Minibinder design against a bacterial HIT-like protein

Target, a bacterial HIT-like protein: MDGRCLFCDMVSGAVRAKFVYEDESVFVIRDIAPQAPVHLLVIPKEHVEPASSVQNPGVWSKVLDCAVRTAASLGLDREGYRLVINCGAGAGQTIPHLHIHLLAGRSFRWPPG

Starting binder: SNLSPEEKVNAFADLVIKNHRENGEDLSILLMYWFADFQKEIDSSPKVLAAFKRGFEKIKKETGLNSSVEDLL

This is the structural model for those sequences.
């Protein structure tokens, strides 16, 4: 299909989604195959492909601010959380639409991966 | 294709399992595409909804997924 994007289809209503949060610029959904007790996806409504292709820095401020505020609203600051952006296939990005993984609810090891 | 909607749901569930296990594709993304393709039929047909739930249980068994189908529906 010519450039169909799952996240854009959620924005338009073509695909039904359960939003944890939504405003004019960003939305948040649960990851259905969670890798932690809290696993949310924070997604700009604007279609921007991998992080390396973002040209408008306002996209970063909106999605990162939303991720941090969502974590605070869920009380995650005390125990901590991890934000992950996968850029490119080698990092596991499969949808070419920017999204931030918000992971919390367990200890996370170093190194990542 | 002459497959019923229920049969298409099951065939797609098999593709979810295959693509995840063989190609390492993100299971969450595969599940969301699966739901997206059948969401209208799920809403309008109890038979399709039942097939979707059975397919989800098969995916759980084959991939170790521990989410509820209600998290997707």
């Amino acid at each position: 299909m010519d450039g169909r994007c799952l996240f854009c289809d959620m924005v338009s209503g073509a695909v039904r989604a359960k939003f944890v949060y939504e405003d004019e610029s960003v939305f948040v959904i649960r990851d259905i195959a969670p890798q932690a007790p809290v696993h949310l996806l924070v997604i700009p409504k604007e279609h921007v492909e991998p992080a390396s292709s973002v040209q408008n820095p306002g996209v970063w401020s909106k999605v990162l601010d939303c991720a941090v505020r969502t974590a605070a609203s869920l009380g995650l600051d005390r125990e901590g959380y991890r934000l992950v952006i996968n850029c490119g296939a080698g990092a596991g990005q499969t949808i070419p639409h920017l999204h931030i993984h918000l992971l919390a609810g367990r200890s996370f090891r170093w190194p990542p991966g | 294709s002459n497959l019923s909607p229920e049969e298409k749901v099951n065939a797609f569930a098999d593709l979810v399992i295959k693509n995840h296990r063989e190609n390492g594709e993100d299971l969450s993304i595969l599940l969301m595409y699966w739901f997206a393709d059948f969401q209208k039929e799920i809403d309008s047909s109890p038979k399709v909804l039942a097939a979707f739930k059975r397919g989800f249980e098969k995916i759980k068994k084959e991939t170790g997924l521990n989410s509820s189908v209600e998290d997707l529906l």

All structures and binding effects here are computed predictions, not measurements.

The first mutant is E25Q/Y33M. In the starting binder, loop residue Glu25 has no lasting hold on the target, and Tyr33, in helix 2, rests on target Leu6. The pair is expected to help and becomes the template. Gln25 now lies against target Thr94, Met33 reaches target Ile95, and the backbone of binder Asp26 hydrogen-bonds to Thr94. Flexible methionine may suit this nonpolar surface, though neither replacement can be credited separately.

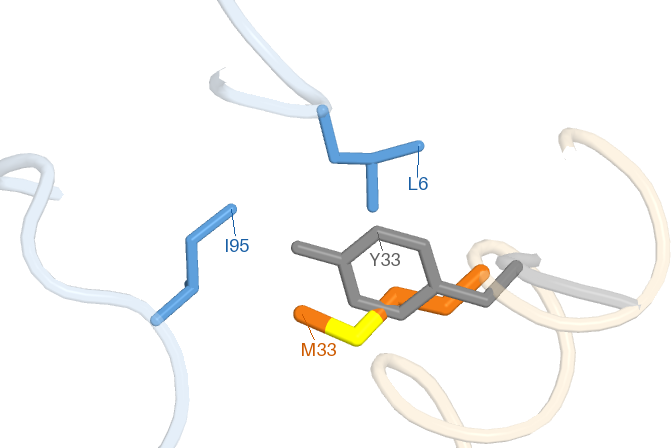
Y33M with target Leu6 and Ile95, with the old side chain gray, the new one orange and target residues blue. Throughout, dashed lines are the polar contacts of just the one model drawn; only those that persist from model to model count as bonds in the text.

L72Y replaces a leucine near the binder's C-terminus that sits against target Ile32. It is expected to hurt badly. Tyr72 keeps that contact and hydrogen-bonds to the backbone of target Asp31, but binder residues 25 and 26 let go of target Thr94. The larger ring may shift how the binder sits.

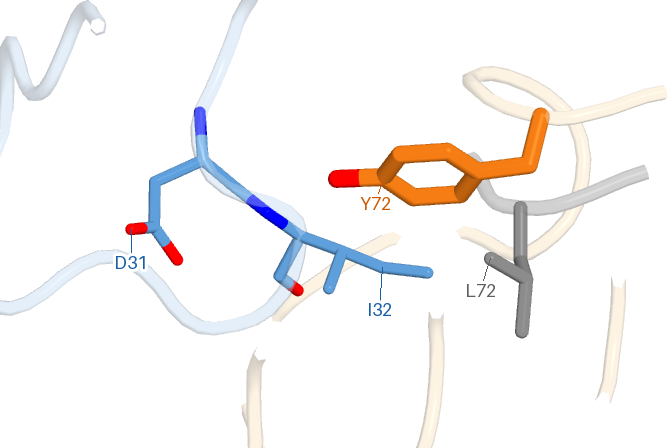
L72Y with target Asp31 and Ile32.

Q25M/D26H alters the binder loop at target Thr94, where Gln25 makes contact and Asp26 bonds through its backbone. Asp26 also lies near the like charge of target Asp31. The mutant is expected to hurt considerably. His26 bonds to the backbone of target Gly92 instead, Met25 only grazes Thr94, and binder Ile29 loses target Phe7. The looser grip on Thr94 probably outweighs any relief from repulsion.

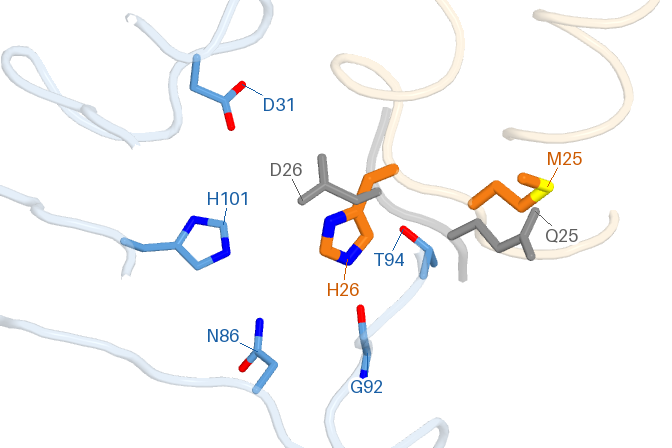
Q25M/D26H with target Asp31, Gly92 and Thr94.

D26N/M33H removes the same charge near target Asp31 and replaces the methionine touching target Ile95. This combination is expected to hurt. Asn26 touches target Thr94 without the backbone hydrogen bond, while His33 lies against target Met1 and Leu6 instead of Ile95. Either the lost bond or a polar ring among nonpolar side chains could be responsible.

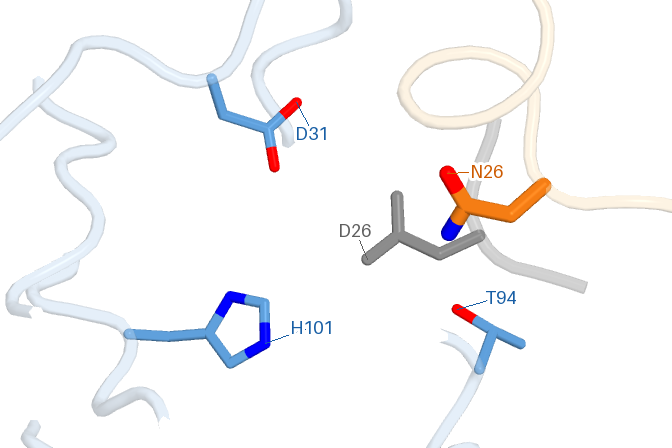
D26N with target Asp31, Thr94 and His101.

L72F puts phenylalanine in place of the leucine on target Ile32. The replacement is expected to hurt a great deal. Phe72 still touches Ile32, so the contacts do not explain the result. With tyrosine faring similarly, the site may be too tight for an aromatic ring.

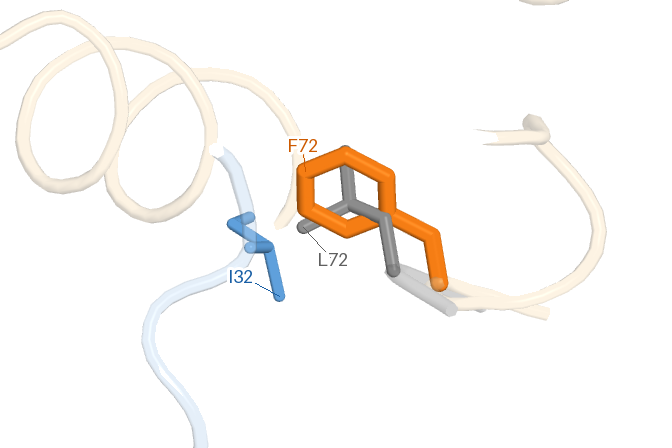
L72F with target Ile32.

D26E lengthens the acidic loop residue that lies near target Asp31 and bonds to target Thr94 through its backbone. It is expected to help and joins the template. Glu26 keeps the backbone bond, and its side chain hydrogen-bonds to target Asn86, Thr94, His99 and His101. Binder Leu30 also settles against Thr94. The extra methylene seems to carry the carboxylate away from Asp31 and into a polar pocket that aspartate cannot reach.

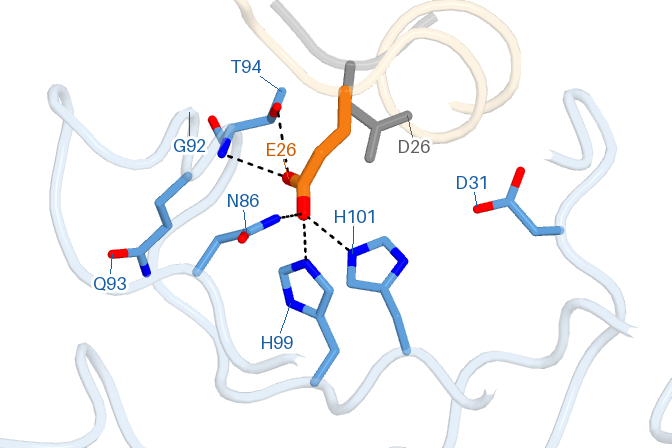
D26E with target Asp31, Asn86, Thr94, His99 and His101.

Q25S shortens the side chain resting on target Thr94. No real change in binding is expected, and the template keeps Gln25. Ser25 still touches Thr94, which suggests that this contact does not need a long side chain.

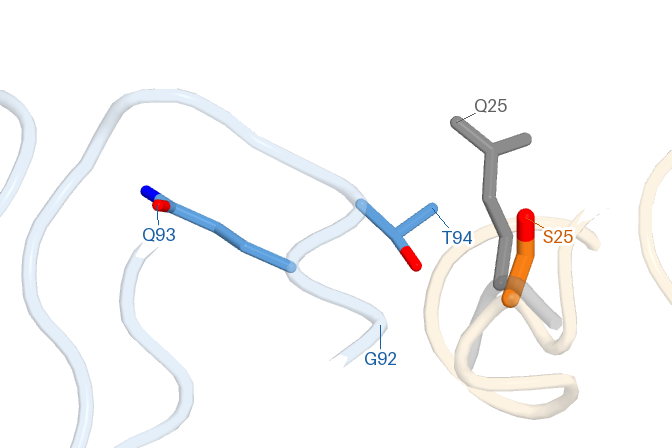
Q25S with target Gly92, Gln93 and Thr94.

Q39K replaces a helix 2 glutamine that leans on target Arg16 and hydrogen-bonds to the backbone of both Arg16 and Ala14. Predicted binding stays about level, and Gln39 is retained. Lys39 finds no lasting partner, and binder Ala36 loses target Val15. Since these losses cost so little, this edge of the interface may contribute only modestly.

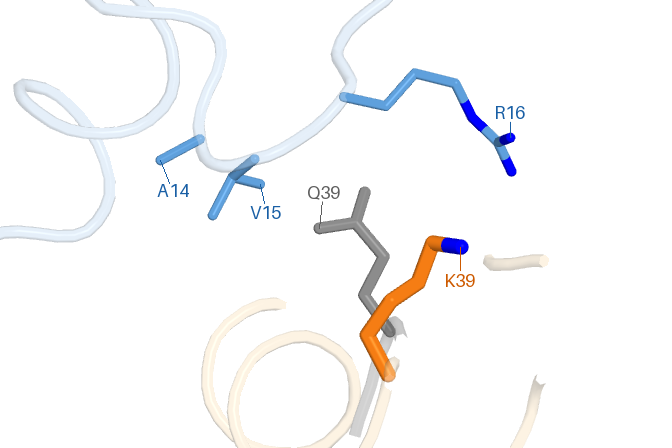
Q39K with target Ala14, Val15 and Arg16.

D43E extends the helix 2 aspartate that forms a salt bridge with target Arg16. It is expected to make little difference, so the template stands. Glu43 preserves the bridge, although binder Gln39 loses some of its contacts. The flexible arginine can probably meet an acid of either length.

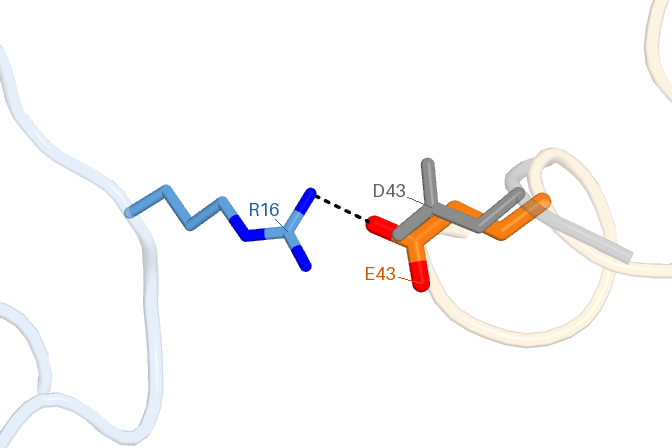
D43E with target Arg16.

N23Q/I29V changes Asn23 in helix 1, which only brushes target Ala89, and Ile29 in helix 2, which nestles among target Phe7, Thr94, Ile95 and His99. Together the replacements are expected to hurt. Gln23 remains peripheral, while Val29 keeps Thr94 and Ile95 but falls short of Phe7 and His99. Poorer filling of this hollow is the likelier cause, though the mutant does not isolate it.

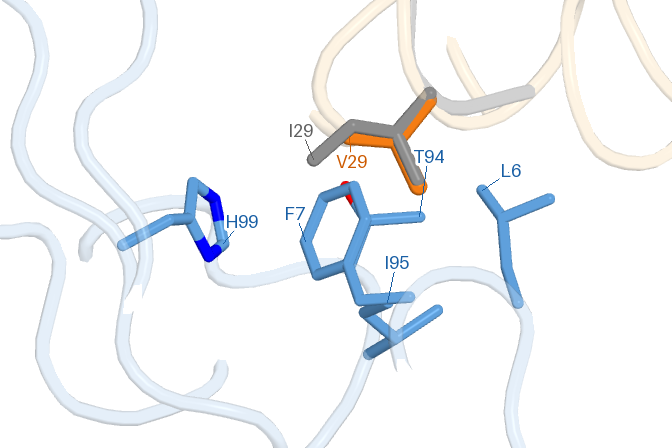
I29V with target Phe7, Thr94, Ile95 and His99.

S28G removes a helix 2 side chain that hydrogen-bonds to target Asp31 and touches target Ala33. This is expected to help, and Gly28 enters the template. The glycine only skims target Asp31, Ile32 and Ala33, so no new contact explains the gain. Space may be tight here, and having no side chain could let the helix sit more comfortably against this target loop.

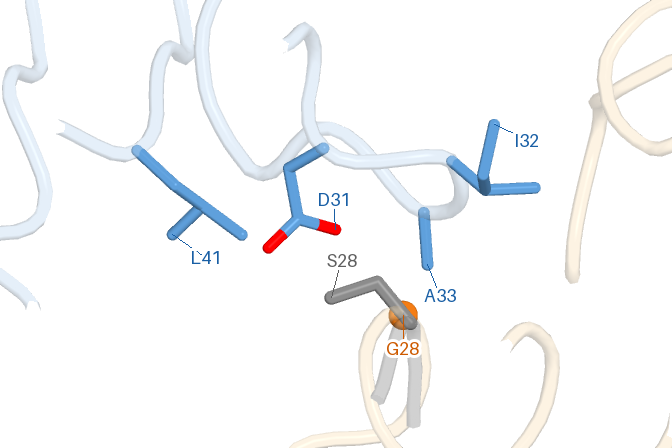
S28G with target Asp31, Ile32 and Ala33.

G28T places a branched side chain where glycine lightly meets that target loop. It is expected to hurt severely. Thr28 hydrogen-bonds to target Asp31 and the backbone of target Ile32, but binder Ile29 loses target His99. Glycine, serine and threonine fare progressively worse, suggesting that bulk costs more here than hydrogen bonds repay.

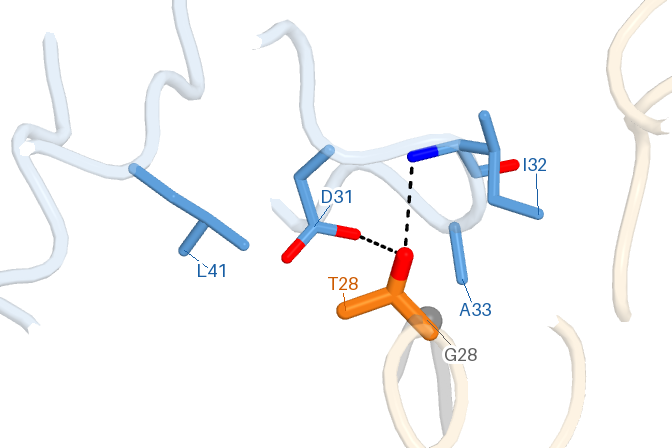
G28T with target Asp31, Ile32 and Ala33.

E26K/E70R reverses the charges of Glu26, bonded in the target's histidine pocket, and Glu70, a loop residue in faint contact with target Lys18. The pair is expected to hurt greatly. Lys26 touches target His101 but makes none of the former hydrogen bonds, and binder Ile29 and Leu30 slip off target Thr94. Arg70 bonds to Lys18 through its backbone. Losing the pocket bonds probably dominates, although Arg70 may share the blame.

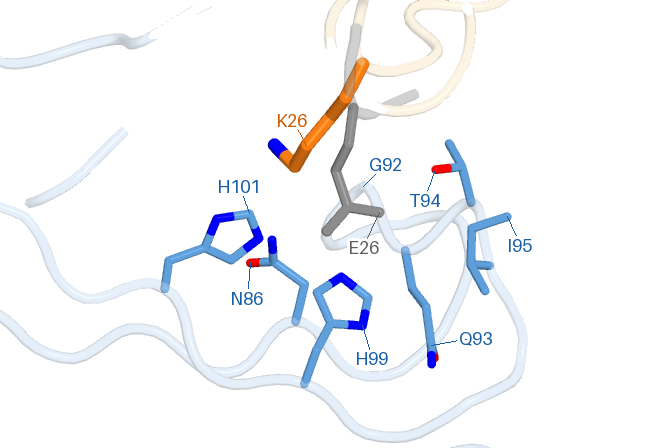
E26K with target Asn86, Thr94, His99 and His101.

I29S puts a small polar residue in place of the isoleucine among target Phe7, Thr94, Ile95 and His99. It is expected to hurt. Like valine, Ser29 reaches only Thr94 and Ile95, and binder Glu26 also loses its side-chain bonds to Thr94. Isoleucine appears both to fill the hollow and to steady the nearby glutamate.

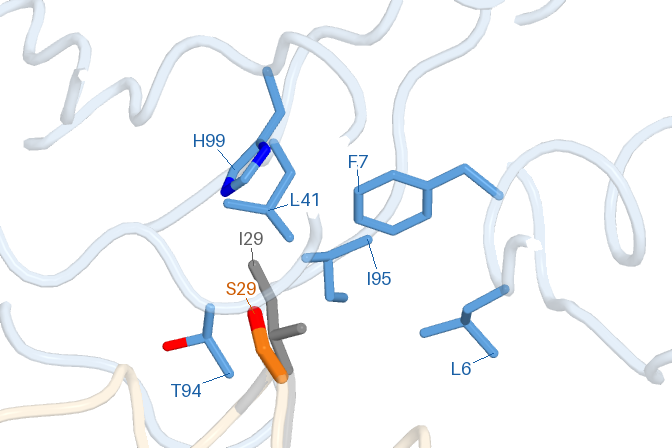
I29S with target Phe7, Thr94, Ile95 and His99.

D71E/L72K changes Asp71, which grazes target Lys18 and Ile32, along with the leucine on Ile32. The mutant is expected to hurt. Glu71 has no stable partner, and Lys72 touches Ile32 and bonds to its backbone. Binder Ser67 loses its own bond to that backbone, and binder Leu73 loses its bond to target Arg16. The replacements may unsettle the binder's tail.

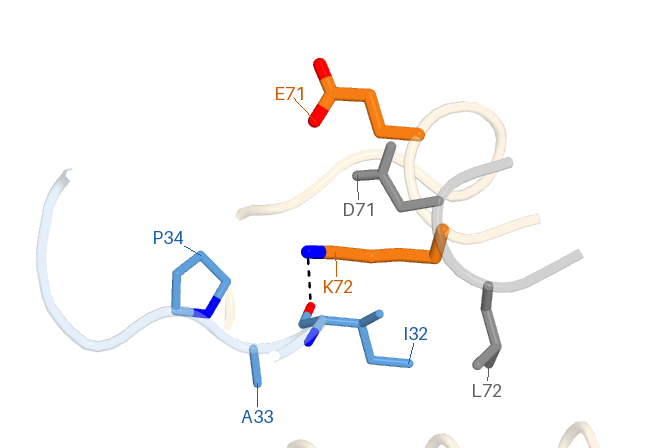
D71E/L72K with target Ile32, Ala33 and Pro34.

D37Y/L72R replaces Asp37 in helix 2, in slight contact with target Met1, and again the leucine on target Ile32. This pairing is also expected to hurt. Tyr37 rests on Met1 and Arg72 stays on Ile32, but binder Leu73 again loses its backbone bond to target Arg16. A long, charged residue may fit position 72 less well than compact leucine, though Tyr37 could contribute.

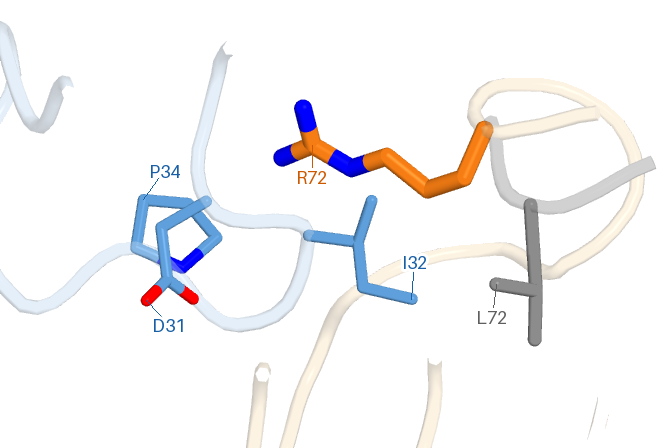
L72R with target Asp31, Ile32 and Pro34.

N23S/E26Q shortens Asn23, which brushes target Ala89 and Gly92, and turns the glutamate bonded to target Asn86, Thr94, His99 and His101 into an amide. The replacements are expected to hurt substantially. Ser23 loses touch with the target. Gln26 bonds to His101 and the Gly92 backbone and keeps its own backbone bond to Thr94, but loses Asn86 and His99. Since glutamine matches glutamate in length, the carboxylate itself probably matters, although Ser23 is not tested alone.

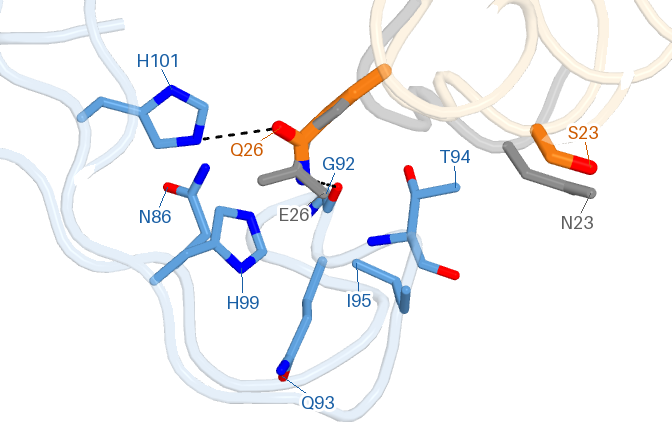
N23S/E26Q with target Asn86, Gly92, Thr94, His99 and His101.

The best design is the template carrying E25Q/D26E/S28G/Y33M. It is predicted to bind far better than the starting binder, with a confidently modelled interface.

Final binder: SNLSPEEKVNAFADLVIKNHRENGQELGILLMMWFADFQKEIDSSPKVLAAFKRGFEKIKKETGLNSSVEDLL

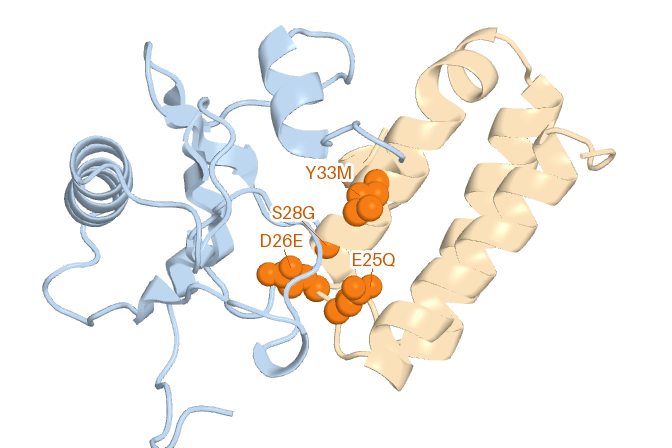
The final complex, with the target pale blue, the binder pale orange and side chains that differ from the start as orange spheres.

The predictions favor a binder anchored by positions 26 to 29. Position 26 wants glutamate, with the reach and carboxylate to engage target Asn86, Thr94, His99 and His101. Position 28 does best as glycine beside target Asp31 to Ala33, and position 29 as isoleucine, large enough to reach target Phe7 and His99. In the binder's tail, leucine is the favored residue at 72, against target Ile32. Methionine at 33 appears to suit target Met1, Leu6 and Ile95, though it enters only together with Gln25.

The edges are more forgiving in the predictions: position 25 accepts glutamine or serine, 39 glutamine or lysine, and 43 either acid opposite target Arg16. The replacements to avoid are added bulk at 28, smaller side chains at 29 and aromatic rings at 72. On evidence from paired replacements, neutral or basic residues at 26 and basic ones at 72 are also disfavored. A new hydrogen bond is not enough to improve predicted binding when the side chain that makes it fits poorly.